# Side-chain swaps in a minibinder against the toxin RelG

An arginine projected from a strand of the bacterial toxin RelG, offering a binder both a positive charge and a long flank to lean against. Nearby lay a hydrophobic patch and a loop bearing an aspartate.

Target sequence: MTEKSYQIEFTKQAQKDIAKLTPKLKDKLKDILRHKISVAPETGKPLVGDLKGYYSVRLSFQDRIVYRIENGRCVVVIIRARSHYGE

Starting design, a helical minibinder of 68 residues: SPPRRLVGRVGLAYLDGELSEEEAIERLREAVRRASPEQAREILRSAYFFMALIKEEVALPFVRRIAQ

Predicted starting complex, target first:
């Protein structure tokens, strides 16, 4: 069964982070969202502690896709280590 | 800045499962102990934003554990 998929939502910060990605990383992000997260969001790395309920998938050396699953949708945050936290 | 770069490295290691939450807090706590007042504020501010962008309600308690 390949017809079940989750709607993807982005936080405002995620939208800003996506705009700063290179074209190559934007394409990789679209591929990961389409083929992994939207169809099998539970396959991401589950986070622990205060972030239990969230998942992480690697986008690049310095970027992670963090998301949570809500009522048939995934709410996505992109974490960029070289941006606000790491200059 | 070195403080923001440290928070970024610790945060990624936590997201990757290489550090537990307690290990991440202890590394940042140690850095705060060694930092100037200005650098300590930057570490704490950066840690707050890291958590708040993911889950705002846990950000302040998380930072309090780093600051003691």
């Amino acid at each position: 069964m390949t017809e079940k998929s989750y709607q993807i939502e982005f936080t405002k910060q995620a939208q800003k982070d996506i705009a700063k990605l290179t074209p190559k990383l934007k394409d990789k992000l679209k591929d990961i969202l389409r083929h992994k997260i939207s169809v099998a969001p539970e396959t991401g790395k589950p986070l622990v502690g205060d972030l239990k309920g969230y998942y992480s998938v690697r986008l690049s050396f310095q970027d992670r896709i963090v998301y949570r699953i809500e009522n048939g949708r995934c709410v996505v945050v992109i974490i960029r280590a070289r941006s606000h936290y790491g200059e | 800045s070195p403080p923001r770069r440290l928070v970024g490295r610790v945060g990624l290691a936590y997201l990757d499962g290489e550090l537990s939450e307690e290990e991440a807090i202890e590394r940042l706590r140690e850095a705060v102990r060694r930092a100037s007042p200005e650098q300590a504020r930057e570490i704490l501010r950066s840690a707050y934003f890291f958590m708040a962008l993911i889950k705002e309600e846990v950000a302040l308690p998380f930072v309090r554990r780093i600051a003691q």

All structures and outcomes here were computed predictions, not laboratory measurements. Each candidate was built on the best design so far and compared with it, and its swaps were discarded unless stated otherwise.

## E21F and K55L

Binder E21, in helix 2, and loop residue K55 both hydrogen-bonded to the backbone of target D50, although E21 also brought like charges together. The swaps were predicted to destabilize the complex greatly. No reliable pose emerged, perhaps because neither hydrophobic replacement could form side-chain hydrogen bonds.

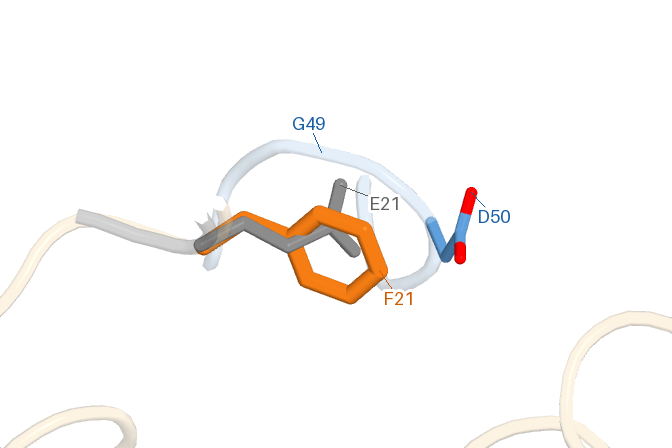
E21F overlaid on the earlier pose near target G49 and D50, with the old side chain gray, the new one orange and target residues blue. Only one of the repeated predictions is pictured each time, with dashes for its possible hydrogen bonds; only those that persist from model to model count as bonds in the text.

## E21I, F50H and L53F

Binder E21 lay against target G49 and D50. In helix 3, F50 and L53 touched target Y85, and L53 also met Q13. There was reason to expect much weaker binding from these swaps. The binder could not be placed with confidence, and no single cause could be isolated.

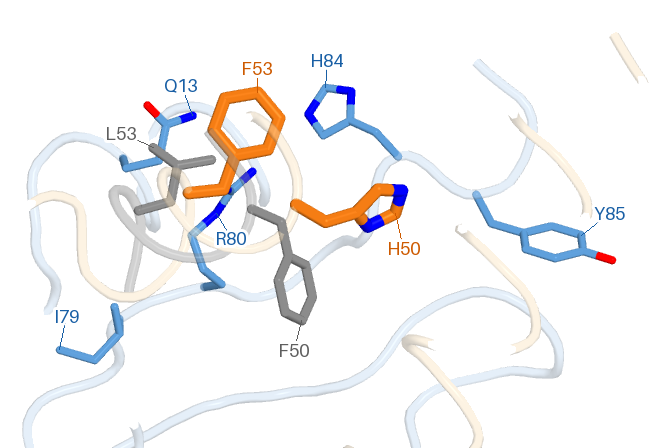
L53F and F50H near target Q13, I79 and Y85.

## Y14I, L15W and F50E

In binder helix 1, Y14 hydrogen-bonded to the backbone of target V48, while L15 nestled among target L47, R64, V66 and I79. Binder F50 touched target Y85. With these swaps, predicted affinity fell sharply. The pose became uncertain, possibly through crowding by tryptophan or loss of the tyrosine's hydrogen bond.

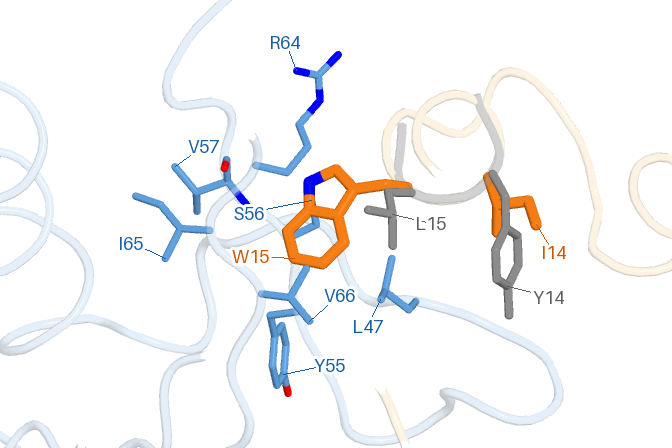
L15W and Y14I overlaid on the earlier pose near target L47, R64 and V66.

## L12K and I54E

Binder L12, in helix 1, contacted target Q62, R64 and A81, and I54, in helix 3, covered target L51, Y54 and I79. The pair strongly destabilized the modelled complex. No dependable pose remained. Lysine may have repelled target R64, and glutamate would be costly to bury in a hydrophobic patch.

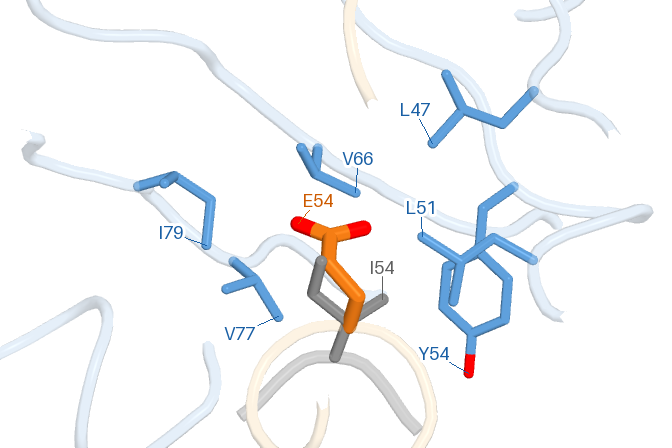
I54E overlaid on the earlier pose near target L51, Y54 and I79.

## L12D and E21Q

Binder L12 rested against target R64, and E21 sat near the like charge of target D50. These swaps were expected to make binding stronger, and both were carried forward.

Binder D12 formed salt bridges with target R64 and R82. Q21 kept the backbone hydrogen bond to target D50 and added one to its side chain. Binder L15 and I54 lost contact with target I79, while I54 reached I78. Better charge matching probably explained the gain, though neither swap was tested alone.

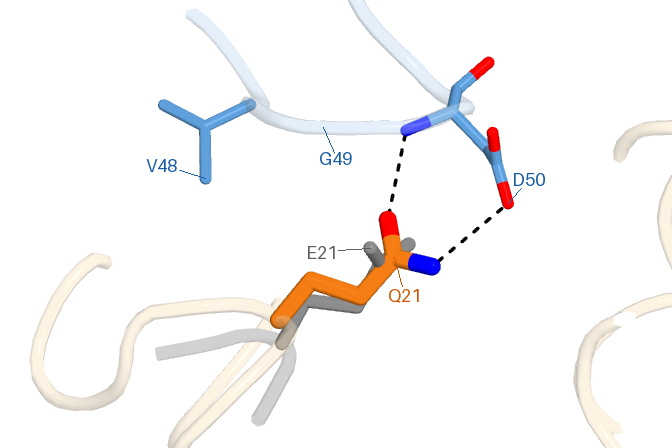
E21Q beside target V48, G49 and D50.

## R4H and Q21E

Binder R4, in helix 1, only grazed target G86, whereas Q21 hydrogen-bonded to target D50. Where these swaps were made, computed affinity dropped steeply. No convincing pose was found. Renewed repulsion from D50 may have contributed, but was an incomplete explanation, since the starting design had tolerated E21.

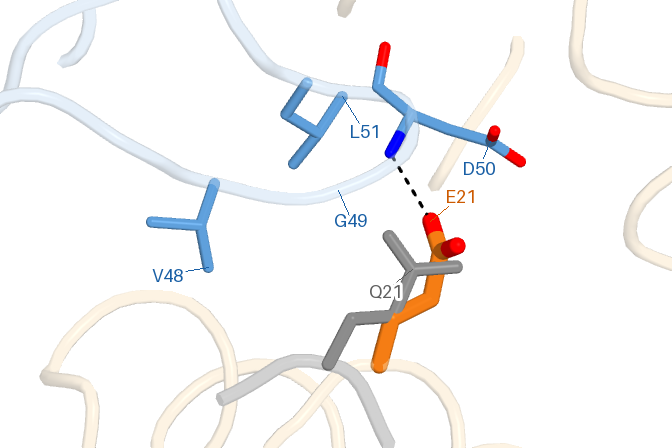
Q21E beside target G49, D50 and L51.

## L15F and F49E

Binder L15 contacted target L47, R64 and V66, with a backbone hydrogen bond to S56. F49, in helix 3, touched target G86. The predicted outcome was a much less stable complex.

Binder F15 lost target V66 and S56, E49 made no lasting contact, and D12 lost its salt bridge to target R82. The larger ring may have fitted poorly and disturbed its neighbours on helix 1.

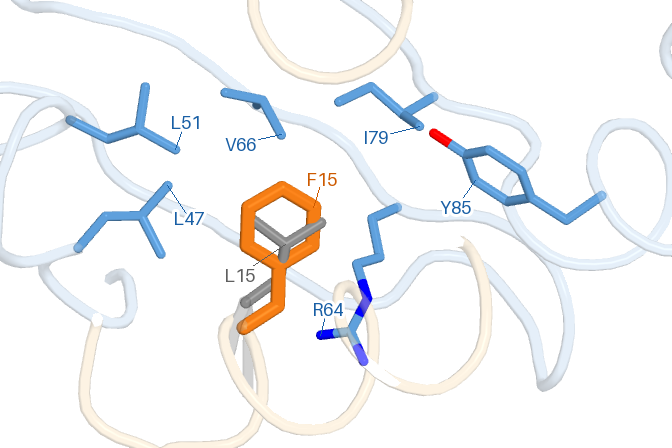
L15F among target L47, R64 and V66.

## R9E, M51W and L60P

Binder R9, in helix 1, brushed target R82, and M51, in helix 3, touched target L51. L60, in helix 4, had no persistent target contact. There was reason to expect far weaker binding from this candidate. Its placement was unreliable. Proline may have disrupted helix 4, although its effect was not isolated.

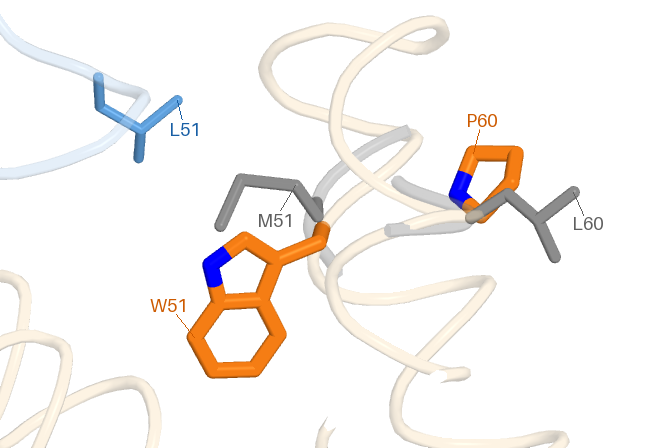
M51W and L60P, shown with target L51.

## D16M and F50Q

Binder D16, in helix 1, formed salt bridges with target R58 and R64, and F50 leaned on target Y85. With both replaced, modelled affinity fell steeply. The pose was unresolved, plausibly because neutral methionine could not pair with the arginines.

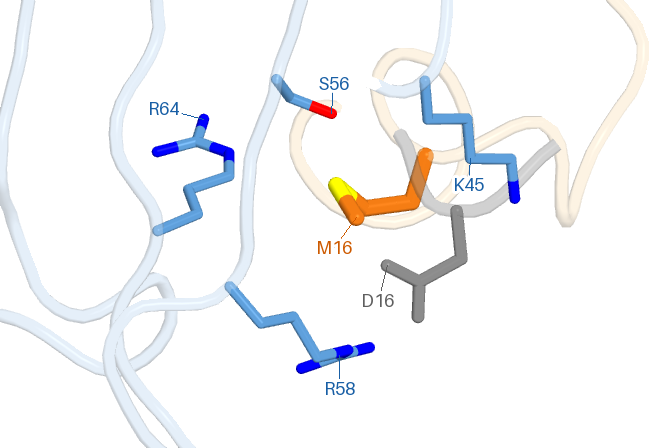
D16M near target K45, R58 and R64.

## G11A, M51W and L53R

Binder G11, in helix 1, made no lasting target contact, while M51 touched target L51 and L53 touched target Q13. Together the swaps were predicted to stabilize the complex, and all three were carried forward.

The pose shifted. Binder R53 kept target Q13, reached I79 and formed a salt bridge with D17. W51 stayed on target L51, and A11 still had no steady partner. Binder D12 and F50 gained target A81, though D12 stopped packing against R64, and binder I54 exchanged target I78 for V66.

The new charge pair probably helped, and alanine may have steadied helix 1, but credit could not be divided. The result suggested that M51W alone had not caused the earlier loss with R9E and L60P.

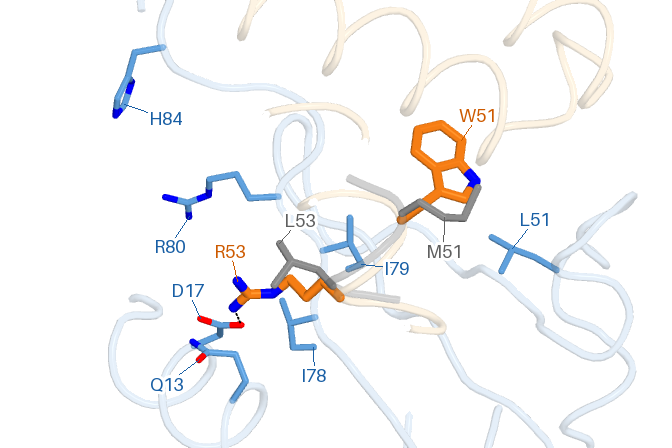
L53R and M51W near target Q13, D17, L51 and I79.

## R9H and F62W

Binder R9 skimmed target A81, and F62, in helix 4, skimmed target D50. The swaps were expected to make binding weaker. Both new side chains remained peripheral, yet binder D16, F50 and I54 lost packing against target R64, A81 and V66, respectively. The local contacts did not explain these losses.

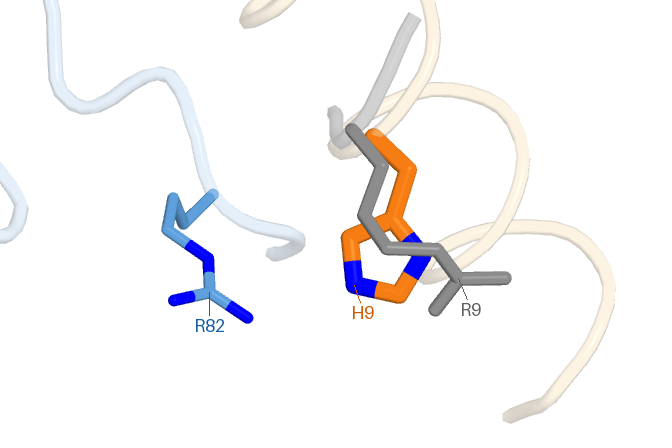
R9H near target R82.

## L15I, S20D and K55R

Binder L15 contacted target L47, R64 and I79, and loop residue S20 grazed target V48. K55 touched target L51 and Y54 and hydrogen-bonded to the D50 backbone. Where these swaps were made, predicted affinity slipped.

Binder I15 traded target I79 for V66 and S56, D20 stayed marginal, and R55 gained a hydrogen bond to the backbone of target K52 but lost L51. Binder D12 lost its salt bridge to target R82, which may have outweighed the new contacts.

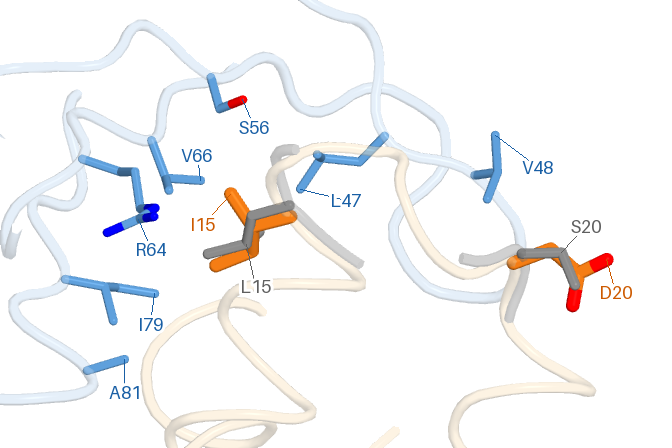
L15I and S20D near target L47, V48, V66 and I79.

## D16W and F50L

Binder D16 paired with target R58 and R64, while F50 rested on target A81. The swaps severely destabilized the computed complex. No trustworthy pose remained, probably in part because tryptophan put uncharged bulk where the arginines had met an acid.

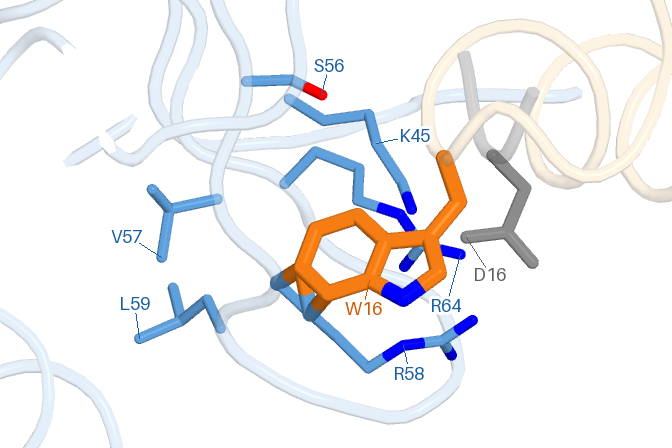
D16W near target S56, R58 and R64.

## D16E and R53L

Both binder residues formed salt bridges, D16 with target R58 and R64, and R53 with target D17. There was reason to expect much weaker binding after these swaps.

In a shifted pose, binder E16 kept only target R64, and L53 only target Q13. Binder D12 and F50 also lost target A81, and I54 lost target I79. The missing salt bridges were a likely cause, suggesting that length mattered alongside charge at binder position 16.

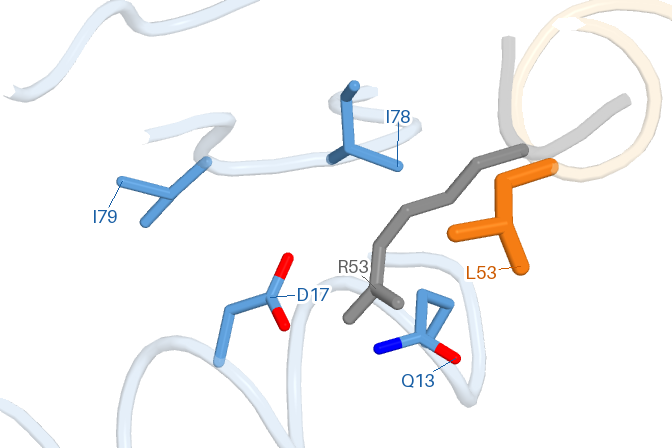
R53L near target Q13, D17 and I79.

## Y14F and L15D

Binder Y14 hydrogen-bonded to the backbone of target V48 and touched L51, while L15 lay against target L47, R64 and I79. With this pair, predicted affinity plunged. The binder found no clear placement. Phenylalanine lacked the hydroxyl, and aspartate probably suited the hydrophobic patch poorly despite the nearby arginine.

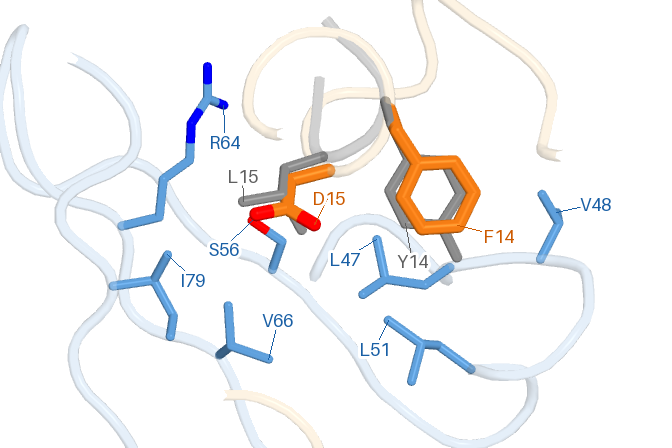
L15D and Y14F overlaid on the earlier pose near target L47, V48, L51 and R64.

## L15F, D16E and G17I

Binder L15 occupied the hydrophobic patch, D16 paired with target R58 and R64, and loop residue G17 brushed target K45. The predicted outcome was a greatly destabilized complex. Its geometry was uncertain. Enlarging adjacent residues may have crowded the interface, and losing glycine may have strained the turn after helix 1.

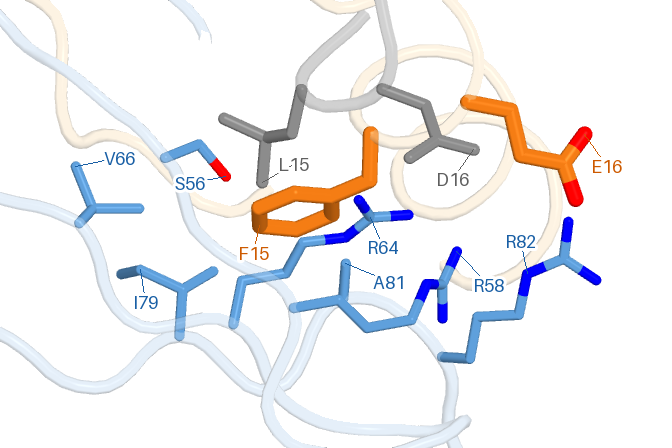
L15F and D16E overlaid on the earlier pose near target R58, R64, V66 and I79.

## D16L, V58A and F62I

Binder D16 engaged target R58 and R64. In helix 4, V58 rested on target D50, which F62 scarcely reached. These swaps were expected to make binding far weaker. No reliable pose emerged, consistent with loss of the salt bridges, although trimming the helix 4 side chains could also have mattered.

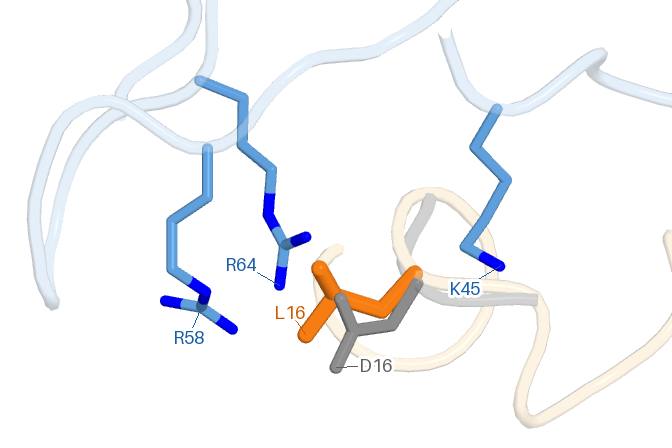
D16L overlaid on the earlier pose near target K45, R58 and R64.

## D12V, Q21E and F50Y

Binder D12 formed salt bridges with target R58, R64 and R82, Q21 hydrogen-bonded to target D50, and F50 touched target A81. Where these swaps were made, modelled affinity fell sharply. The pose could not be established. Removing an acid from the arginines while restoring one beside D50 probably spoiled the charge match.

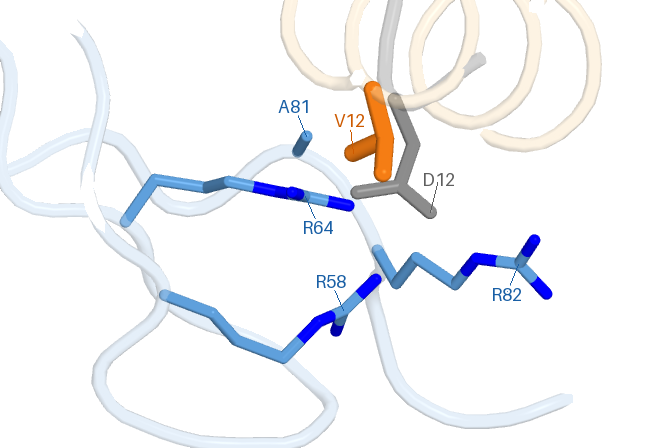
D12V overlaid on the earlier pose near target R58, R64, A81 and R82.

## The design with G11A, L12D, E21Q, M51W and L53R

The overall best design carried these five swaps. It had a confidently modelled interface and was predicted to bind far better than the starting design.

Final sequence: SPPRRLVGRVADAYLDGELSQEEAIERLREAVRRASPEQAREILRSAYFFWARIKEEVALPFVRRIAQ

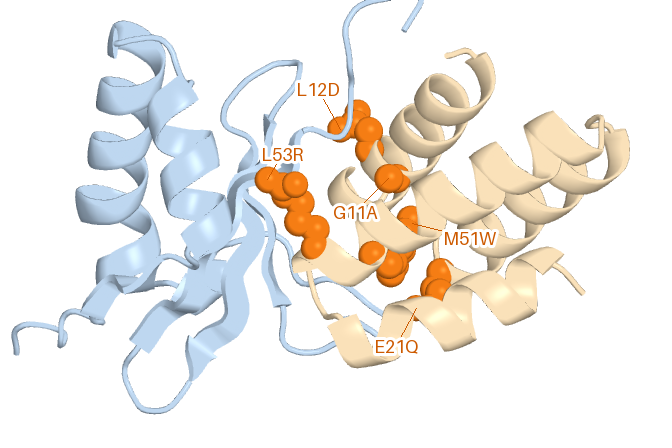
The whole final complex, with the target pale blue, the binder pale orange and side chains that differ from the start as orange spheres.

## What the predictions favored against RelG

The predictions favored aspartates at binder positions 12 and 16, facing the target's cluster of R58, R64 and R82. Near the target's acids, they favored a neutral hydrogen-bonding glutamine at binder position 21 for D50, and arginine at binder position 53 for D17.

Binder L15 and I54 covered the hydrophobic surface formed by target L47, L51, Y54, V66 and I79, supported by aromatic F50 and W51. Binder Y14 and K55 supplied hydrogen bonds to the target backbone at V48 and D50.

Because every candidate combined swaps, preferences at single positions remained inferences. The predictions argued against charge at binder positions 15 and 54, a bulkier or differently branched residue at 15, and any tested replacement of D16, even glutamate. They also disfavored an acid or hydrophobic residue facing target D50, a positive charge at binder position 12, and proline within helix 4.